The target was a nitrate reductase from Alphaproteobacteria, possibly a single domain of it. Its site comprised several strands and their adjoining loops, and the binder was a nanobody.

Target sequence: MTGFFNPLARRPKPGYREAVDRIKAETRSCLELSDDVTVSVTELNCREPGCPDTETIIAILRVGQSPRIARIHKAIPEVEMAELAAALSALPP

Starting nanobody: EVQLLESGGGEVQPGGSLRLSCAASGFSIRYALLSWYRQAPGKQREWVSTIMIDGYGAYAESVKGRFTISRDNAKNTLYLQMSSLRAEDTAVYYCARERSAISSFLTTETTDVWGQGTLVTVKP

Computed backbone of the complex, before any changes:
Amino acid sequence: MTGFFNPLARRPKPGYREAVDRIKAETRSCLELSDDVTVSVTELNCREPGCPDTETIIAILRVGQSPRIARIHKAIPEVEMAELAAALSALPP
Amino acid sequence: EVQLLESGGGEVQPGGSLRLSCAASGFSIRYALLSWYRQAPGKQREWVSTIMIDGYGAYAESVKGRFTISRDNAKNTLYLQMSSLRAEDTAVYYCARERSAISSFLTTETTDVWGQGTLVTVKP
């Protein structure tokens, strides 16, 4: 009656689109953003000498205001929610 | 050497249109956050528009619906299509590259490279 499986396989990292959606959702939740605010999540990859490696750029876009920008020095699939929350809490209100 | 060079300014009637260009050299615009700012006589330089890496455009309330920001990565050039121009749009328009190290609202304080500007005059 006792069946054994290997220990649960580690959950695979989310795909790129899933990671984008997760970051957007967490950003909205952390900052309590209303529906009229757009959250843009993009990846900046610089291959030039002396340039930063990969960054995730999170832009909080309210009509009529200049963008509010948060930066995380990781590729989008590698962003962890704790470091996202920290980066968002450092933004001016 | 990193440079931004604006062109396309001139005199127009109210309701008219102009297309501004900003040729970038010394860096690839695909790796940068780029904005347009403007400065009317006697006023501080103010934010007009920013294009995100994915092509999303953000606009100041005073220009929303009348101005369109775009870019051509192959030509390394940023554009601002201006339509329905008004007398209050008269200003020197500046192309700007935003500093990568700043987590903040985009302002003149977050800009690390400026062009020399191109004058737009909308006759009363």

Every structure here, and every gain, loss or lack of change in binding, was computed rather than measured. Numbering runs sequentially along each chain, without an antibody scheme.

Initially, the nanobody's CDR3 loop hydrogen-bonded along target Ser66 to Arg71, CDR2 covered target Ala59 and Leu61, and CDR1 met target Leu44 to Cys46. All replacements were made in the best nanobody so far, the incumbent.

## Mutant 1

Phenylalanine 105 to arginine replaced a CDR3 ring resting on target Arg68 and Pro92. Predicted binding was greatly improved, and this became the incumbent. Arg105 hydrogen-bonded to the backbone of target Ser66 and Pro93, which probably outweighed repulsion from nearby target Arg68.

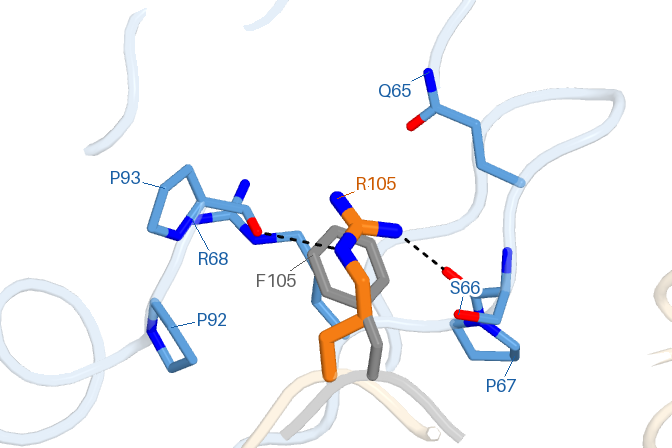
Phenylalanine 105 (gray) to arginine (orange), with target residues including Ser66, Arg68 and Pro93 in blue. Here and below, any dashes link polar atoms that lie close in one sampled model; the text follows the consensus of the predictions, so the two can differ.

## Mutant 2

Arginine 30 to glycine, tyrosine 59 to arginine and leucine 106 to phenylalanine came together. Arg30 had grazed target Leu44, Tyr59 had bonded backbone to backbone with target Gly64, and Leu106 had covered target Pro67 and Ile69. Predicted binding was sharply reduced. Positions 59 and 106 kept their contacts, but Tyr31 lost target Cys46, perhaps because glycine loosened CDR1.

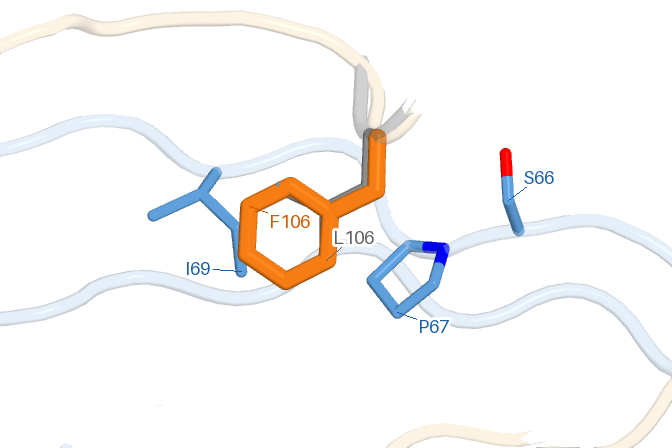
Leucine 106 to phenylalanine, beside target Ser66, Pro67 and Ile69.

## Mutant 3

This mutant combined alanine 58 to tyrosine, serine 100 to tyrosine and leucine 106 to valine. Ala58 and Leu106 had both touched target Pro67, while Ser100 brushed target Arg71. The set was predicted to be very harmful. No reliable complex emerged, so crowding by the tyrosines was only a guess.

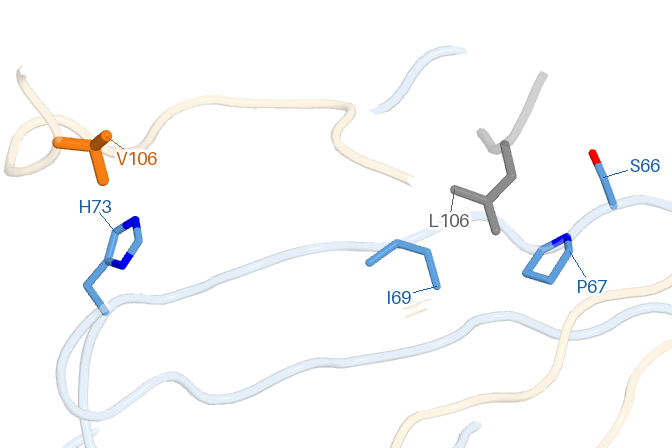
Leucine 106 to valine, overlaid on the earlier pose near target Pro67 and Ile69.

## Mutant 4

Isoleucine 53 to tyrosine and alanine 101 to glutamine altered light contacts around target Ile57 and His73, respectively, while arginine 105 to tyrosine replaced the partner of target Ser66 and Pro93. Predicted binding was reduced. Tyr53 and Gln101 hydrogen-bonded to target Arg71 and His73, but this apparently did not offset losses that included position 105's hydrogen bonds.

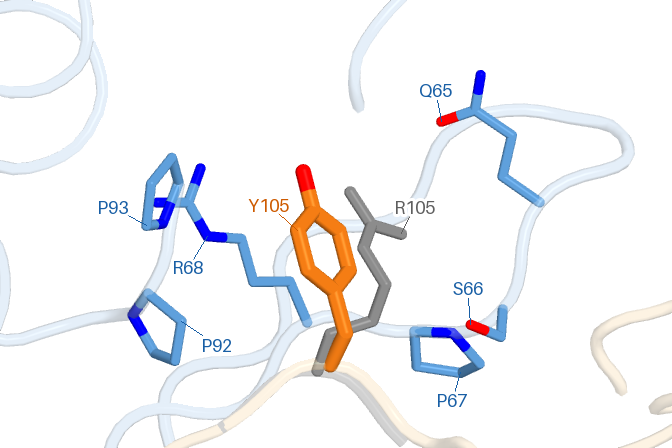
Arginine 105 to tyrosine, near target Ser66, Arg68 and Pro93.

## Mutant 5

Serine 28 to leucine, at a glancing contact with target Glu48, accompanied leucine 106 to valine, over target Pro67 and Ile69. The pair was predicted to be helpful and was kept. Val106 retained the backbone bonds to target Ser66 and Pro67, and Ser103 reached target Leu91. Valine favors extended backbones, which may have suited this stretch, although this mutant alone could not apportion credit.

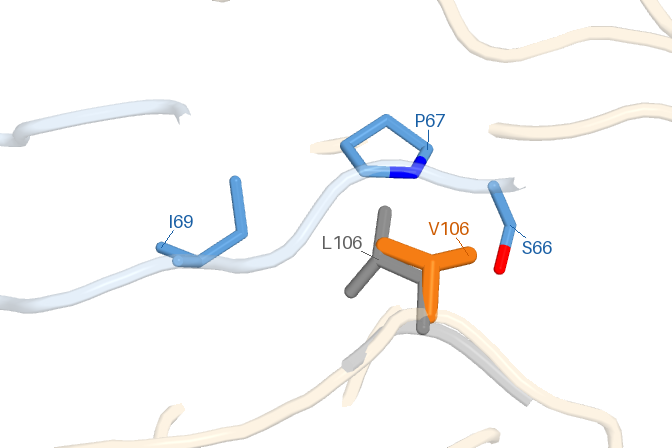
Leucine 106 to valine, against target Ser66, Pro67 and Ile69.

## Mutant 6

Isoleucine 102 to tyrosine, serine 104 to isoleucine and valine 106 to threonine changed residues whose backbones paired with target Arg71, Ile69 and Pro67, respectively. Predicted binding was greatly reduced, and the nanobody could not be placed with confidence. Added bulk possibly disrupted the pairing.

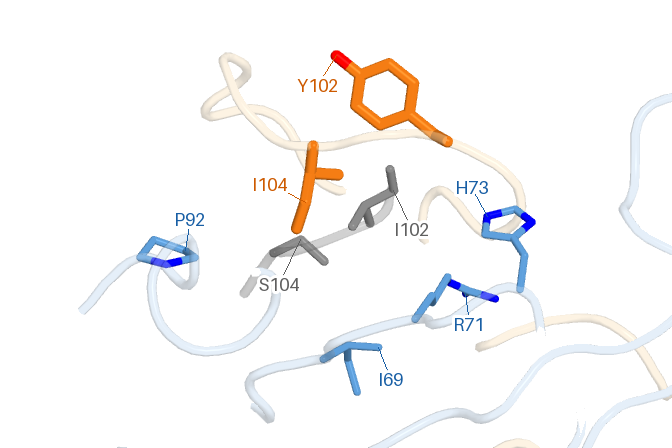
Isoleucine 102 to tyrosine and serine 104 to isoleucine, overlaid on the earlier pose near target Ile69 and Arg71.

## Mutant 7

Serine 103 to threonine was paired with arginine 105 to tyrosine. Ser103 had bonded to target Ala87's backbone and touched target Ala90 and Leu91; Arg105 had bridged target Ser66 and Pro93. The combination was predicted to be very harmful. Thr103 made only faint contacts, and Tyr105 lost target Ser66. Position 103 may have lacked room for a branch.

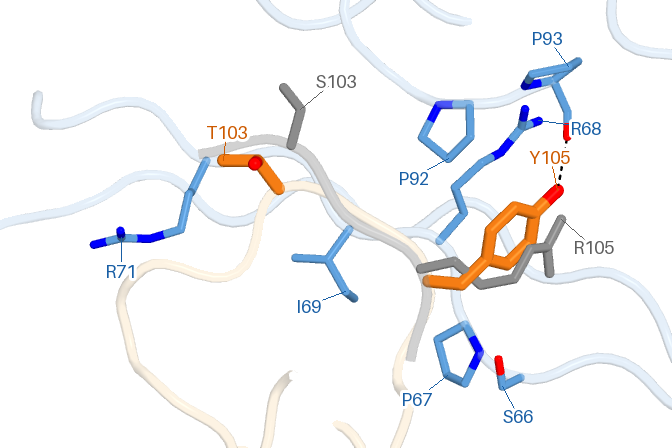
Serine 103 to threonine and arginine 105 to tyrosine, near target Arg68, Ile69 and Pro92.

## Mutant 8

Leucine 33 to valine, on target Ile69, joined arginine 105 to tyrosine, beside target Arg68, and threonine 108 to glutamate, which had no lasting contact. Predicted binding was reduced. Val33 still touched target Ile69 and Glu108 stayed free, leaving Tyr105, which lacked the bond to target Ser66, as the likeliest cause.

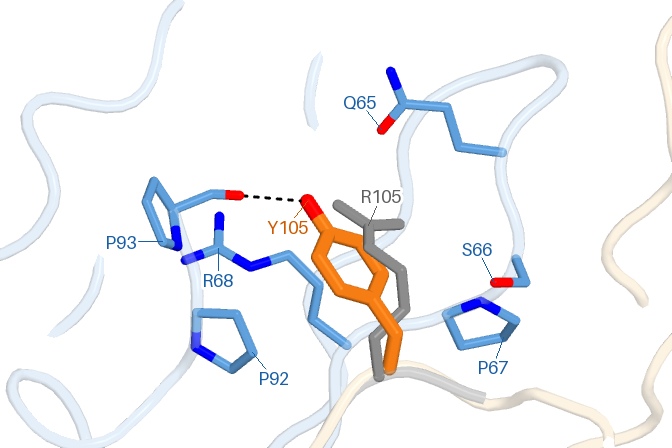
Arginine 105 to tyrosine, beside target Arg68, Pro92 and Pro93.

## Mutant 9

Tyrosine 56 to tryptophan and valine 106 to tyrosine enlarged side chains lying on target Leu61 and Pro67, respectively. A large reduction in predicted binding followed, with no trustworthy arrangement of the complex. Either ring might have been too bulky.

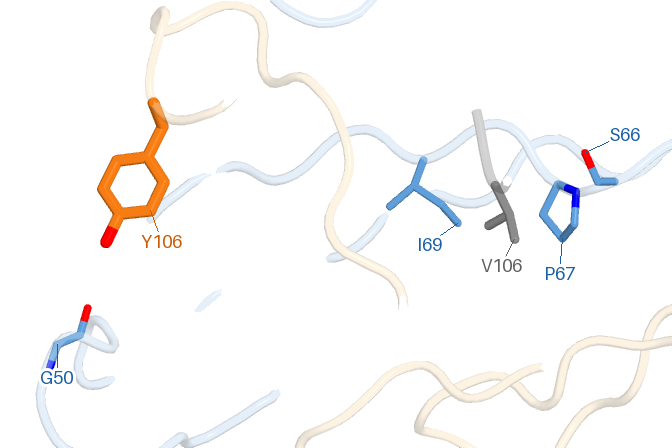
Valine 106 to tyrosine, overlaid on the earlier pose near target Pro67 and Ile69.

## Mutant 10

Arginine 105 to lysine alone altered the link to target Ser66 and Pro93. Predicted binding was essentially unchanged, and the incumbent stayed. Lys105 bonded to target Pro93's backbone and leaned on target Arg68 and Pro92, suggesting that another long, polar side chain could serve without the bond to target Ser66.

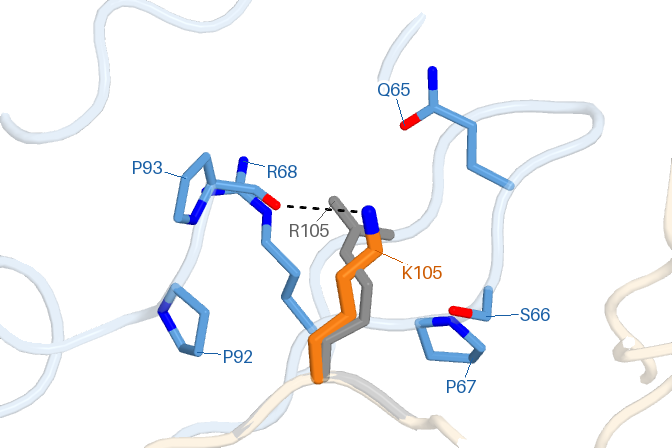
Arginine 105 to lysine, near target Arg68, Pro92 and Pro93.

## Mutant 11

Leucine 33 to isoleucine and tyrosine 56 to leucine reshaped contacts with target Ile69 and Leu61, respectively. Predicted binding was improved, and both were carried forward. Each kept its partner, while Met52 gained target Ala59 and Ile69 and Asp54 hydrogen-bonded to target Ser40. CDR2 probably settled more snugly onto this hydrophobic patch.

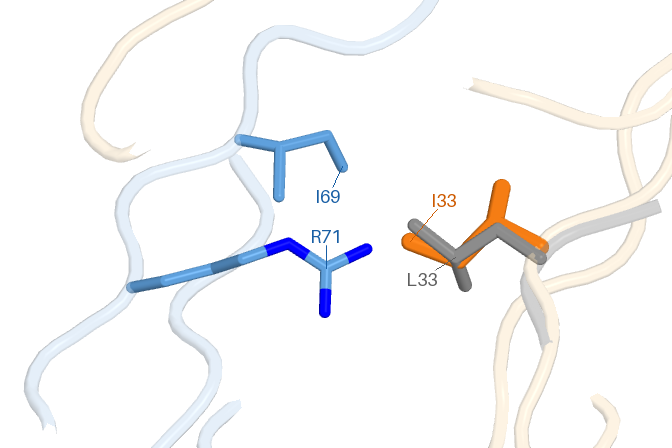
Leucine 33 to isoleucine, beside target Ile69 and Arg71.

## Mutant 12

Serine 103 to tyrosine and valine 106 to methionine replaced small residues touching target Leu91 and Pro67, respectively. Together they were predicted to be very harmful. Tyr103's backbone paired with target Ile69, previously Ser104's partner, and Met106 lost the backbone bond to target Pro67. CDR3 seemed to have slipped out of register.

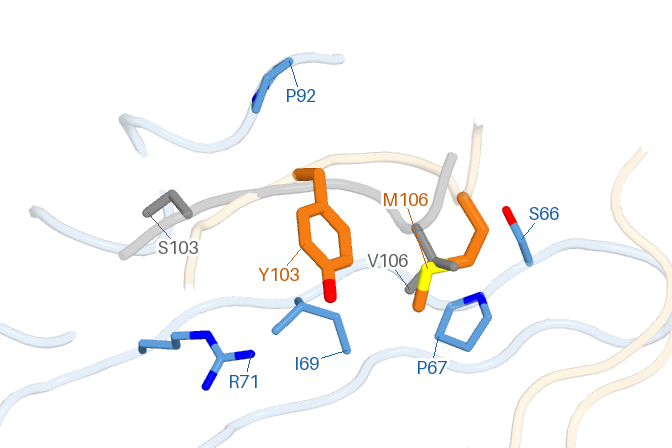
Serine 103 to tyrosine and valine 106 to methionine near target Pro67 and Ile69, with the old binder overlaid on the new pose.

## Mutant 13

Serine 104 to arginine, at the backbone pairing with target Ile69, came with arginine 105 to lysine, beside target Arg68. Predicted binding was reduced. That pairing survived, but Ile102's with target Arg71 did not, and Lys105 made no hydrogen bond to the target. Since lysine alone had been tolerated, Arg104 was the likelier cause.

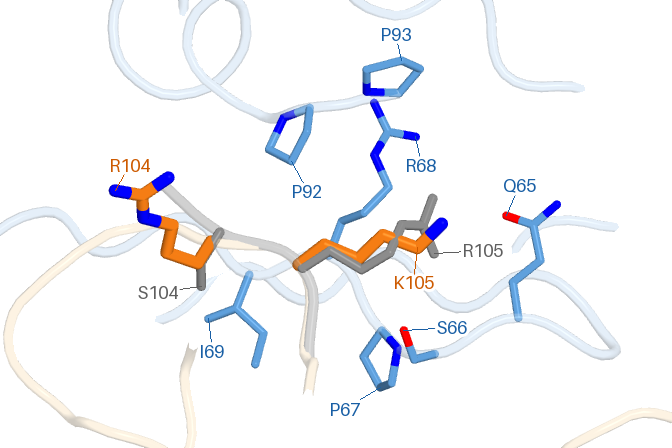
Serine 104 to arginine and arginine 105 to lysine, near target Arg68 and Ile69.

## Mutant 14

Methionine 52 to isoleucine changed a contact with target Ala59, Pro67 and Ile69, while arginine 105 to glutamate reversed the charge beside target Arg68. The pair was predicted to be harmless but was not kept. Ile52 lay on target Ala59 and Leu61, and Glu105 formed a salt bridge with target Arg68. Positive charge at 105 thus appeared dispensable, unless the replacements offset each other.

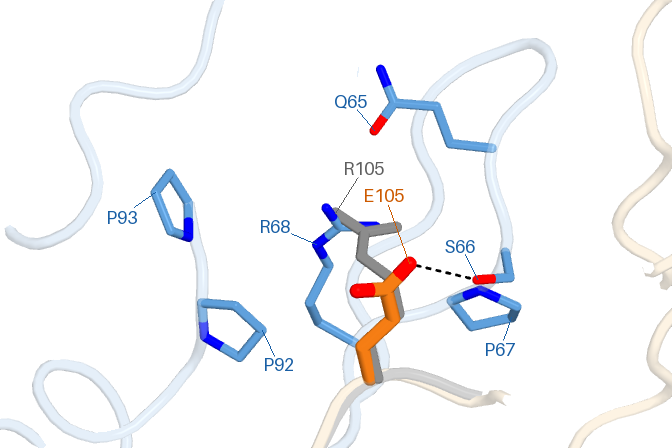
Arginine 105 to glutamate, beside target Ser66 and Arg68.

## Mutant 15

Leucine 28 to serine restored the starting residue where leucine rested on target Glu48. Predicted binding was about unchanged, and Leu28 stayed. Ser28 only skimmed that glutamate, so the contact seemed unimportant, pointing to Val106 as the source of mutant 5's gain.

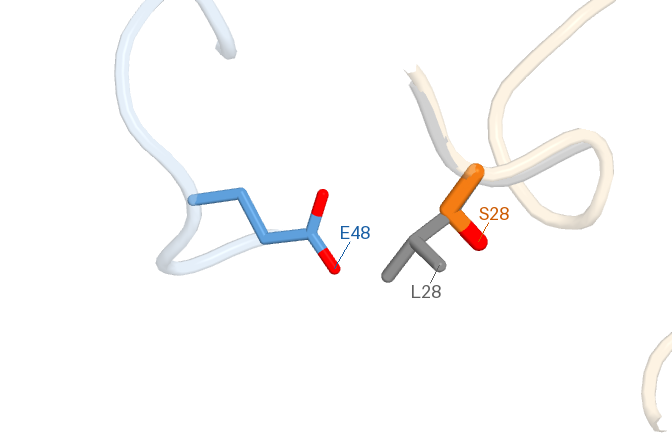
Leucine 28 to serine, next to target Glu48.

## Mutant 16

Serine 103 to aspartate and arginine 105 to histidine replaced residues bonded to the target backbone, the first at Ala87 and the second at Ser66 and Pro93. Predicted binding was strongly reduced. His105 preserved arginine's bonds, whereas Asp103 paired with target Ile69 and Ile102 lost its pairing with target Arg71, again suggesting a shifted register.

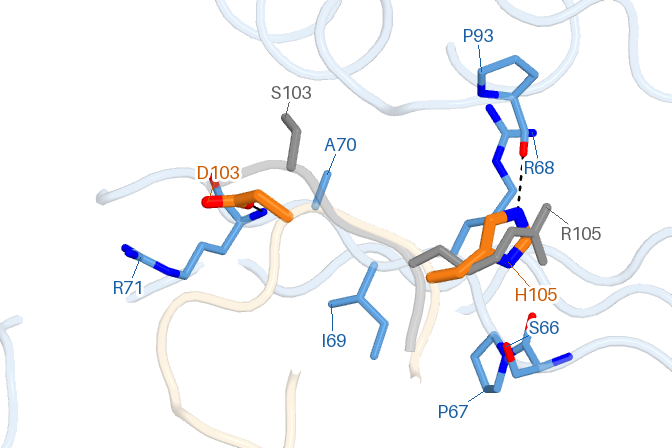
Serine 103 to aspartate and arginine 105 to histidine, near target Ile69, Arg71 and Pro93.

## Mutant 17

Phenylalanine 27 to threonine and alanine 32 to tyrosine changed CDR1 residues with no stable target contact; methionine 52 to leucine changed one on target Ala59, Pro67 and Ile69. Predicted binding was improved, making this the incumbent. Thr27, Tyr32 and Leu28's backbone all hydrogen-bonded to target Glu48, while Leu52 covered target Ala59 and Leu61. Hydroxyls suit a carboxylate and plausibly helped, though no replacement was isolated.

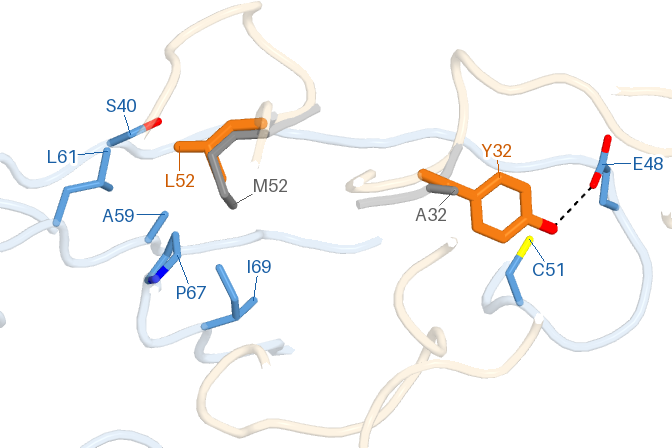
Alanine 32 to tyrosine and methionine 52 to leucine, with target Glu48, Ala59 and Leu61.

## Mutant 18

Tyrosine 31 to leucine, isoleucine 33 to proline and isoleucine 102 to threonine were combined. The old residues had met target Asn45 through Glu48, Ile69 and Arg71, respectively. The set was predicted to be harmful. Pro33 kept its contact, but Leu31 reached only target Leu44 and Cys46, and Thr102 lost the backbone bond to target Arg71. Either loss could have mattered.

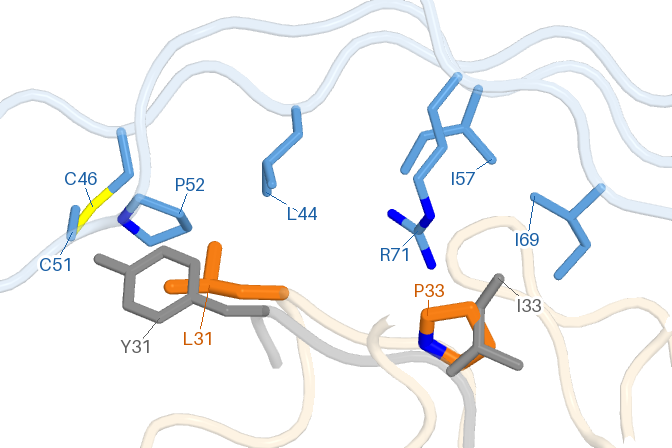
Tyrosine 31 to leucine and isoleucine 33 to proline, near target Leu44, Cys46 and Ile69.

## Mutant 19

Arginine 105 to tyrosine and valine 106 to lysine altered neighbors lying along target Ser66 to Ile69. Predicted binding was reduced. Both left that stretch, Tyr105 for target Ala86 and Lys106 for target Ala90, perhaps because a charge fitted poorly on valine's hydrophobic seat.

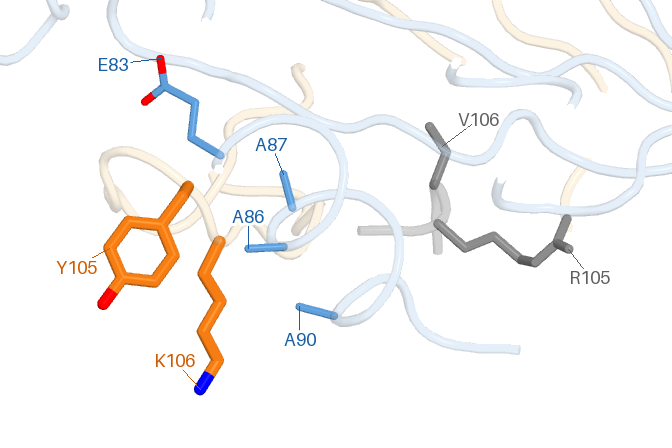
Arginine 105 to tyrosine and valine 106 to lysine near target Ala86 and Ala90, with the old binder overlaid on the new pose.

## What the predictions favored

Mutant 17 was best overall, with a confidently modelled interface and predicted binding greatly improved over the start. It carried Thr27, Leu28, Tyr32, Ile33, Leu52, Leu56, Arg105 and Val106.

Final nanobody: EVQLLESGGGEVQPGGSLRLSCAASGTLIRYYILSWYRQAPGKQREWVSTILIDGLGAYAESVKGRFTISRDNAKNTLYLQMSSLRAEDTAVYYCARERSAISSRVTTETTDVWGQGTLVTVKP

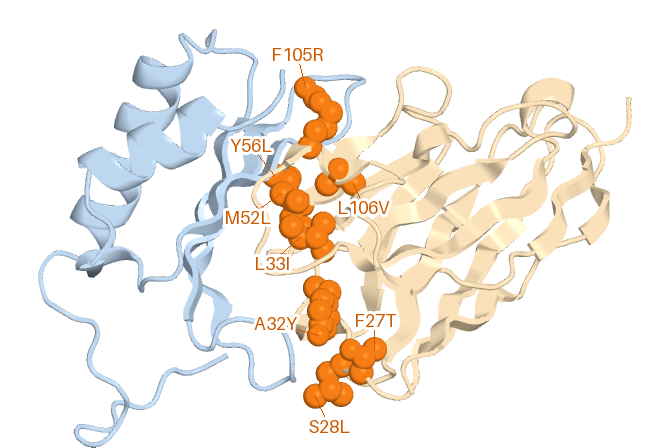
The final complex, with the target pale blue, the binder pale orange and side chains differing from the start as orange spheres.

The predictions favored a CDR3 whose backbone followed target Ser66 to Arg71, with small serines at binder positions 103 and 104 and compact valine at 106. Position 105 did best with a flexible polar side chain: arginine, lysine or possibly glutamate. Aliphatic residues at binder positions 33, 52 and 56 suited target Ile69, Ala59 and Leu61. In CDR1, the favored arrangement laid Tyr31 across target Asn45 to Glu48 and offered that glutamate hydroxyls from positions 27 and 32.

The predictions disfavored rings at binder position 105, larger residues at 103 or 104, and bulky or polar ones at 106. Most of that evidence came from combined replacements, but it suggested avoiding side chains that push CDR3 out of its backbone pairing.